Mutating a minibinder against a bacterial N-acetyltransferase

The starting design was a 94-residue helical minibinder that lay with its third helix against the target, a bacterial N-acetyltransferase. Nothing was measured at the bench: all structures and effects on binding were model predictions.

Target sequence: MSFNVTDDHPLPDGYALHVGVPDVAAYCRLRTTSGLTPRSLQAARTGLPNTLYGVHVAHGSDIVGMGRMIGDGALFIHIVDIAVEPAHHGQGIGSAIVGAIMRHIRAVIPAETYVSLMANGGAWRLYERFGFENVFPDARGMATWISAQ

Starting binder sequence: MRKELEKMTVKELHEKSDEIGDEADELAKENGVEIDDKLLDLAFDLAQALSSNSGGGGEEMLEEAYKNLDKEDVVETVEKMVELFEEFVEEIKQ

On helix 3, binder F44 sat in a largely hydrophobic pocket lined by target I82, G94, V98, A123, L126 and Y127, while binder D45 hydrogen-bonded to the backbone of target G90 and G94. On one flank, binder D22 and D37 formed salt bridges with target R125 and R129, respectively. On the other, helix 4 lay along target T32 to P38. A script chose the mutations, making each step on the best binder so far, called the template.

Step 1 combined D22→E, Q48→T, A49→S and S51→Q, which left the predicted association about level with the starting design. Binder S49 gained a hydrogen bond to the backbone of target S34, and binder T48 still rested against target I82, but position 22 lost its salt bridge. The mutations were not kept.

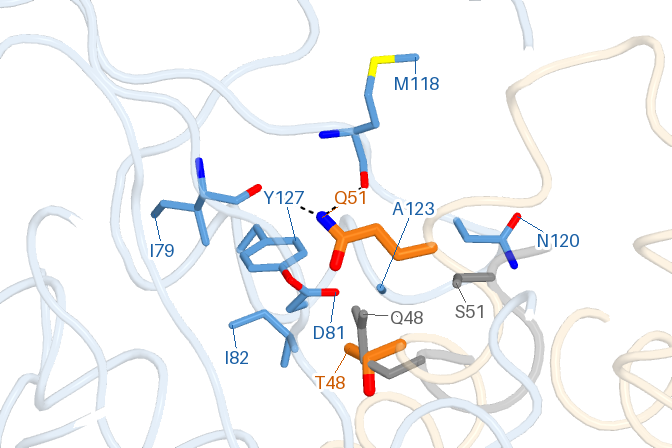
Q48→T and S51→Q near target D81, I82 and N120, with old side chains gray, new ones orange and target residues blue. Here and below, any dashes link polar atoms that lie close in one sampled model; the discussion ignores those that don't recur across predictions.

In step 2, the computed outcome for F44→M, S52→I, D73→L and T77→S was a loss against the template. The variant could not be placed reliably. Taking the aromatic ring out of the pocket was a plausible cause, though it was not isolated.

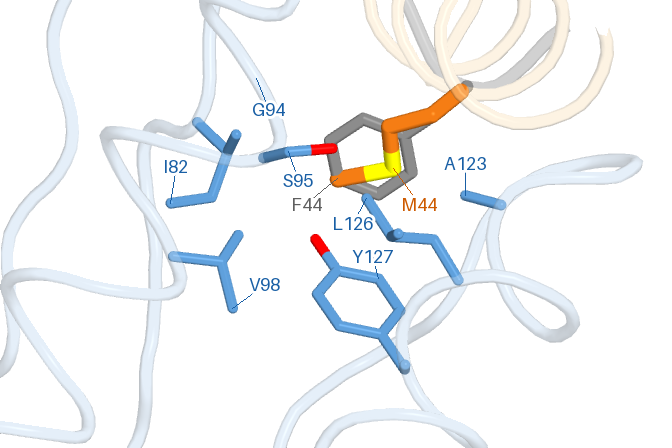
F44→M among target I82, V98, L126 and Y127.

Step 3 introduced D45→L, L46→F and G57→N: likely a far poorer binder than the template, by prediction. No dependable pose emerged. Leucine cannot accept backbone hydrogen bonds as the aspartate side chain can, which may have contributed.

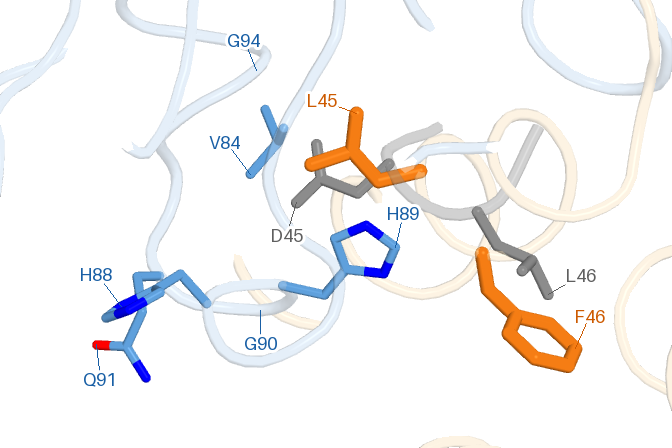
D45→L and L46→F beside target V84, H89, G90 and G94.

The call for step 4, D18→E, F44→H and L69→Y, was that predicted binding fell sharply. The binder's placement was again uncertain. A polar histidine would seem ill suited to the hydrophobic pocket, although the other mutations could have shared the blame.

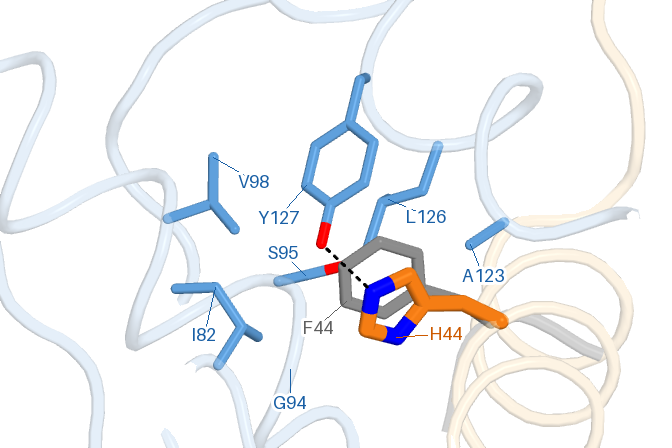
F44→H among target I82, V98, A123 and Y127.

In step 5, A43→D, A49→T, S54→D and A65→N greatly strengthened the modelled association relative to the template. Alanines that had made little or no contact gave way to side chains that reached the target. Binder D43 formed a salt bridge with target R125, binder T49 leaned on target S34, and binder N65 hydrogen-bonded to target T37. Binder D54 found no lasting partner. The gain could not be assigned to one mutation, and all four entered the template.

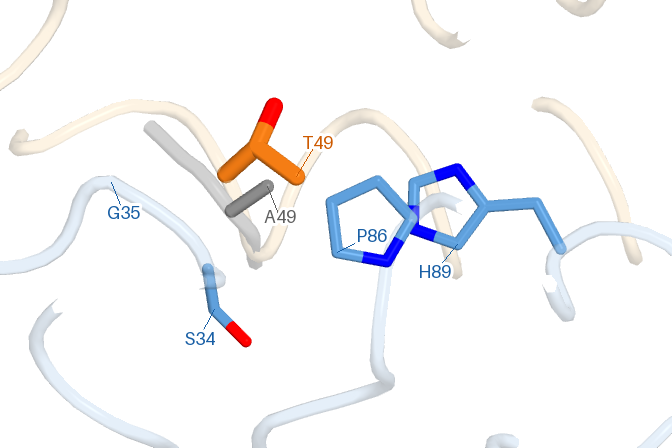
A49→T beside target S34, G35 and H89.

For step 6, D43→A, T49→A, L50→D and N65→A, the predicted result was a loss against the new template. Restoring the alanines removed the contacts those positions had just acquired, and binder D50 only grazed target N120 and G121. This suggested that at least some of those contacts were useful.

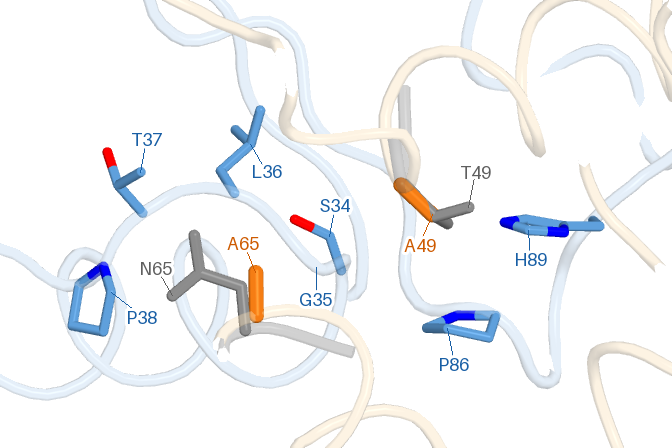
T49→A and N65→A along target S34 to P38.

Step 7 made S52→G alone: likely a better binder than the template, according to the model. Serine had only brushed target N120, whereas glycine made a main-chain hydrogen bond with the backbone of target T37. Binder Q48, T49 and S51 also gained hydrogen bonds, to target I82, S34 and N120 respectively. Glycine's conformational freedom may have let the end of helix 3 and its loop settle against the target. It was carried forward.

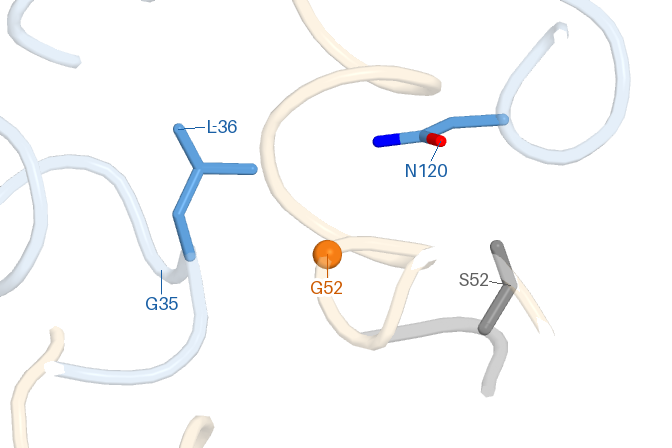
S52→G near target G35, L36 and N120, with the old binder laid onto the new pose.

For step 8, G21→S, N53→S, N68→R and D73→S, the call was a steep drop in computed binding. Binder R68 hydrogen-bonded to the backbone of target T32, but binder S73 no longer reached target P86 and A87. Centrally, binder F44 and Q48 lost their packing with target V98 and I82, and binder S51 lost its bond to target N120. The combination may have unsettled helix 3.

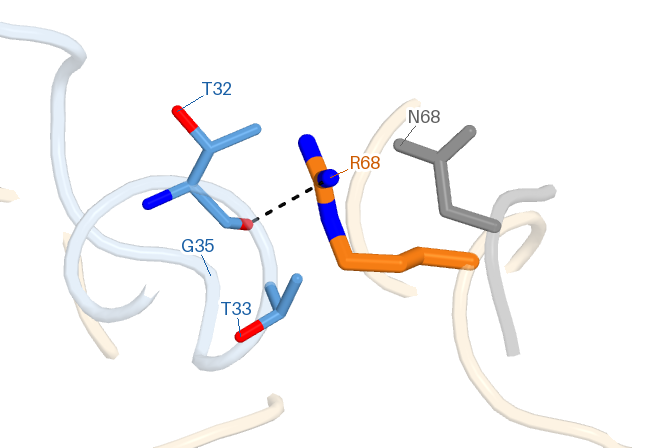
N68→R near target T32, T33 and G35, with the old binder overlaid on the new pose.

In step 9, Q48→N did not appreciably alter the predicted association. The shorter amide gave up glutamine's packing and hydrogen bond with target I82, so these contacts appeared dispensable. The template kept glutamine.

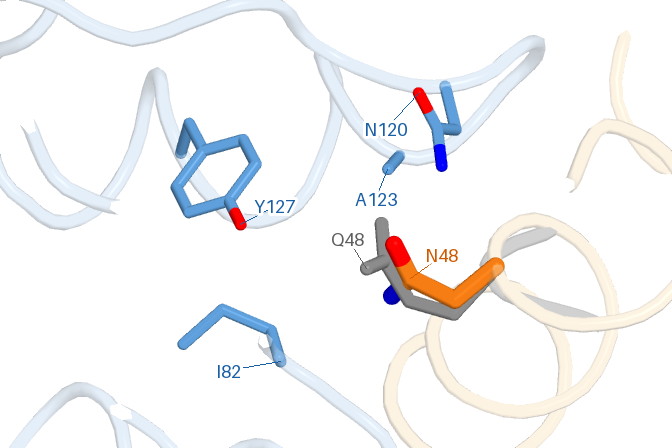
Q48→N beside target I82, N120 and A123.

The modelled outcome of step 10, D54→H, was a loss compared with the template. Aspartate had by now acquired a hydrogen bond to target N120, and histidine kept it. However, the backbone of binder S51 lost its bond to that residue, while binder G55 gained one to target W145. The bulkier ring may have rearranged the loop unfavorably.

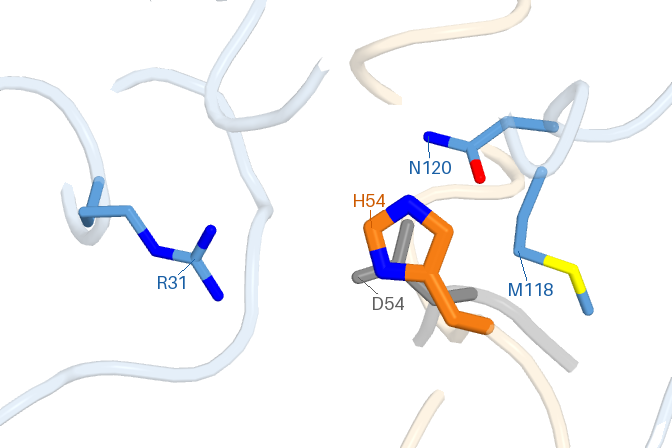
D54→H near target R31, M118 and N120.

Step 11 brought A47→S, G57→E and V74→I: expected to bind better than the template. Binder S47 preserved alanine's fit against target G122 and A123 and added a hydrogen bond to that glycine's backbone. Binder E57 hydrogen-bonded to target N120, binder I74 lightly met target P86, and binder D25 gained a salt bridge with target R125. Some hydrogen bonds disappeared, including that from binder G52 to target T37. All three mutations joined the template, their separate contributions unknown.

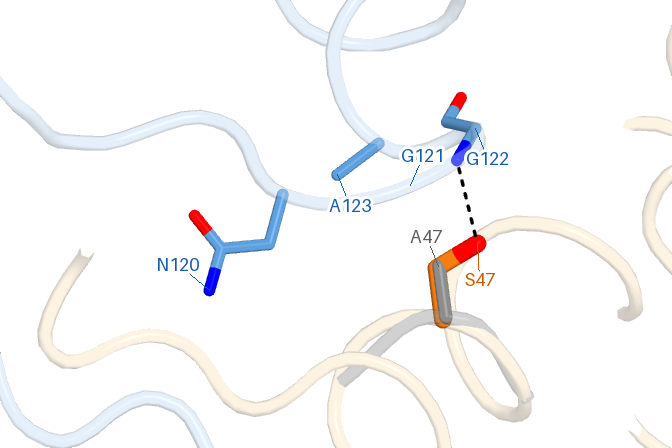
A47→S beside target N120, G121, G122 and A123.

The call for step 12, K80→R, was that predicted binding stayed flat. Both basic side chains merely skimmed target G90 and Q91, consistent with a peripheral position. Lysine remained.

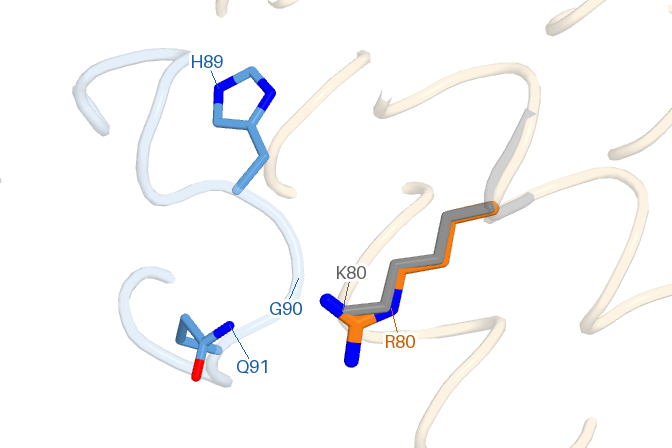
K80→R near target H89, G90 and Q91.

In step 13, T49→A, D54→S, M61→E and T77→S left the computed association much as it was. Binder position 49 lost its hydrogen bonds to target S34 and H89, and position 61 lost its packing with target T37 and W145. Binder position 54 traded the salt bridge it now had with target R31 for contacts with target M118 and N120, and binder S77 hydrogen-bonded to target H89. Gains and losses may have cancelled, and the template was unchanged.

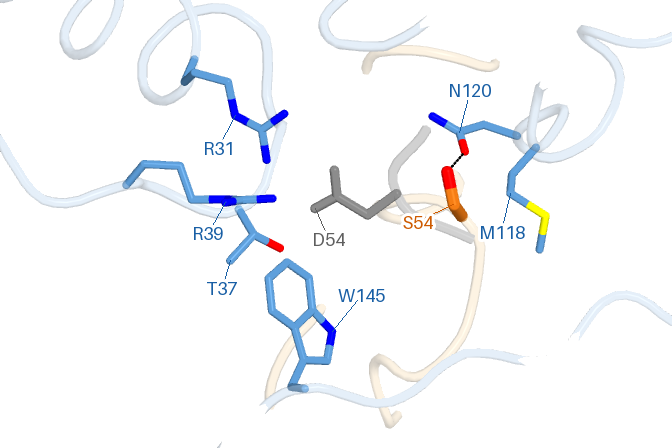
D54→S among target R31, M118, N120 and W145.

Against the template, the predicted outcome of step 14, D73→A, was a wash. Alanine stayed against target P86 but lost target A87, while binder I74 also settled onto the proline. The charge seemed unnecessary here, but the mutation was not adopted.

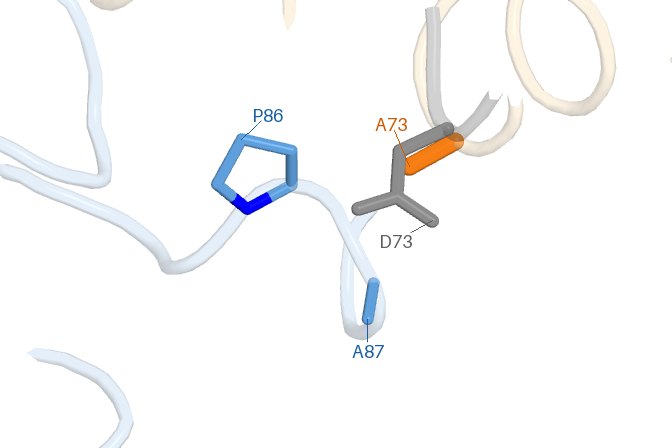
D73→A beside target P86 and A87.

Step 15 made E34→L: likely on par with the template in the model. Leucine lay against target R129 as glutamate had, without the salt bridge. Binder D37 also paired with that arginine, perhaps making the bridge redundant. Glutamate stayed.

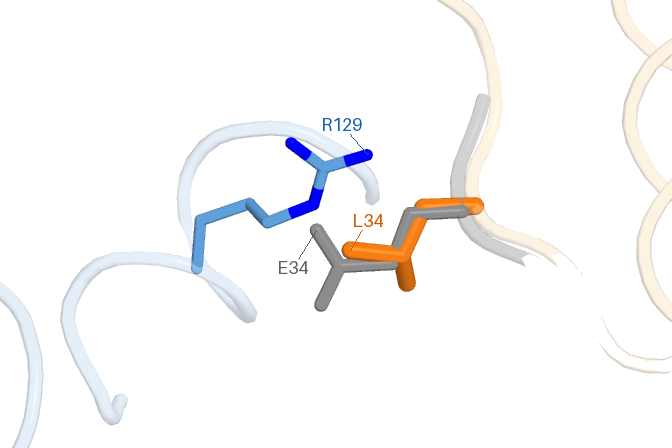
E34→L beside target R129.

For step 16, N65→A, the call was that modelled binding went down. Asparagine had nestled against target L36 and T37 and hydrogen-bonded to the latter, whereas alanine scarcely reached target G35. The links from binder D25 to target R125 and from binder S51 to target N120 also went. This single reversion showed that the asparagine from step 5 mattered in this template.

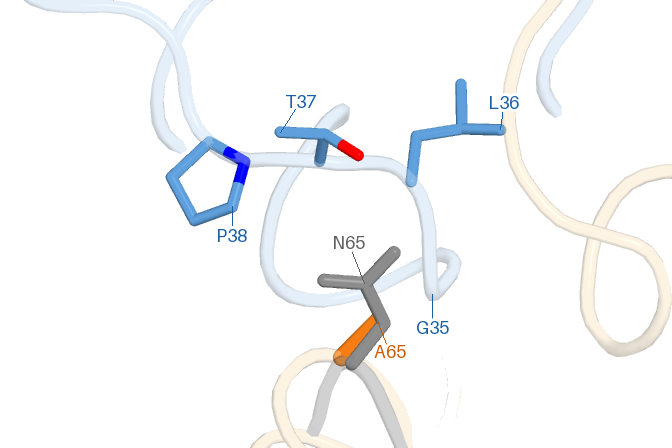
N65→A near target G35, L36, T37 and P38.

In step 17, N65→S weakened the predicted association relative to the template. Serine made only glancing contact with target G35 to T37, and the same links from binder D25 and S51 were lost, although binder N53 and E57 found new hydrogen bonds. Polarity alone seemed insufficient without asparagine's reach.

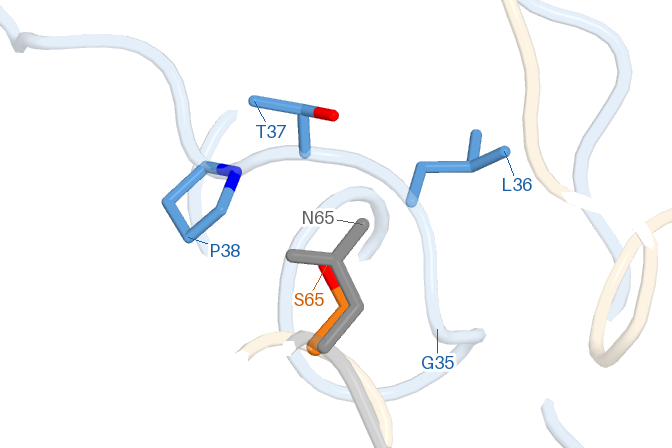
N65→S near target G35, L36, T37 and P38.

The computed outcome of step 18, D45→H, was a large loss against the template. Histidine still lay against target V84 and H89, but the hydrogen bonds to the backbone of target G90 and G94 vanished. The binder shifted, and its D41 lost a hydrogen bond to target S95. A compact carboxylate probably suited the backbone NH groups of this glycine-rich stretch, a reading that also fitted the leucine variant in step 3.

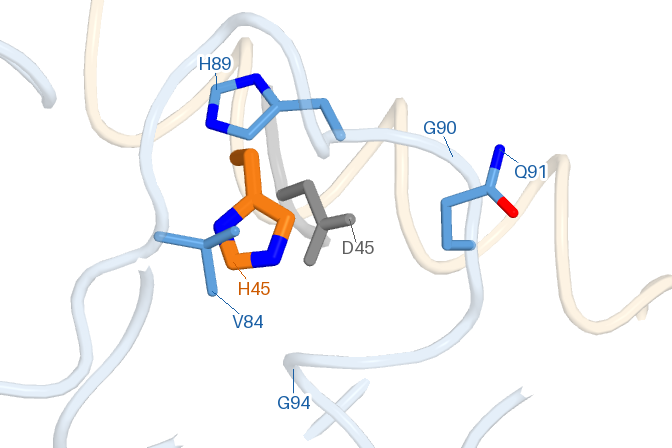
D45→H beside target V84, H89, G90 and G94.

The best design overall was the template from step 11, carrying A43→D, A47→S, A49→T, S52→G, S54→D, G57→E, A65→N and V74→I. It was predicted to bind far better than the starting design, with a confidently modelled interface.

Final binder sequence: MRKELEKMTVKELHEKSDEIGDEADELAKENGVEIDDKLLDLDFDLSQTLSGNDGGEGEEMLEENYKNLDKEDIVETVEKMVELFEEFVEEIKQ

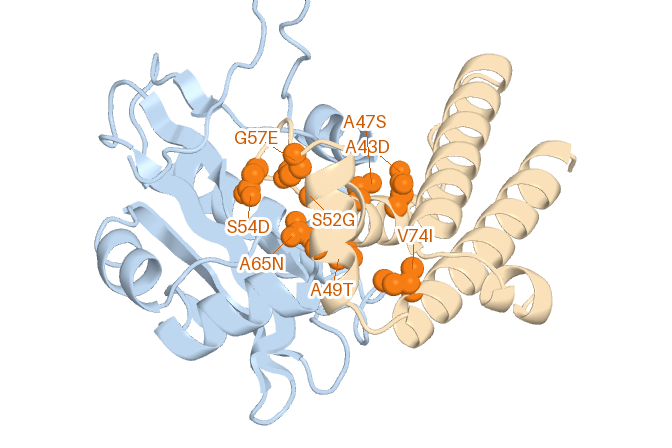
The final complex, with the target pale blue, the binder pale orange and side chains that differ from the start as orange spheres.

Against this target, the predictions favored a central helix with phenylalanine at binder position 44 for the hydrophobic pocket and aspartate at 45 for the backbone of target G90 and G94. The case for the phenylalanine rested on its contacts and on combined mutations, whereas the aspartate was tested alone. Single mutations also supported glycine at binder position 52, just past the helix, and asparagine at 65, reaching target L36 and T37.

Around that core, the favored design faced target R125 and R129 with acidic residues at binder positions 22, 25, 37 and 43. It also offered a small hydroxyl at 47 to target G122 and a glutamate at 57 to target N120, though none of these was tested alone. Binder positions 34, 48, 73 and 80 tolerated the single substitutions tried. The predictions argued against histidine at 45 or 54, against shortening 65 to alanine or serine and, less directly, against giving up the phenylalanine at 44.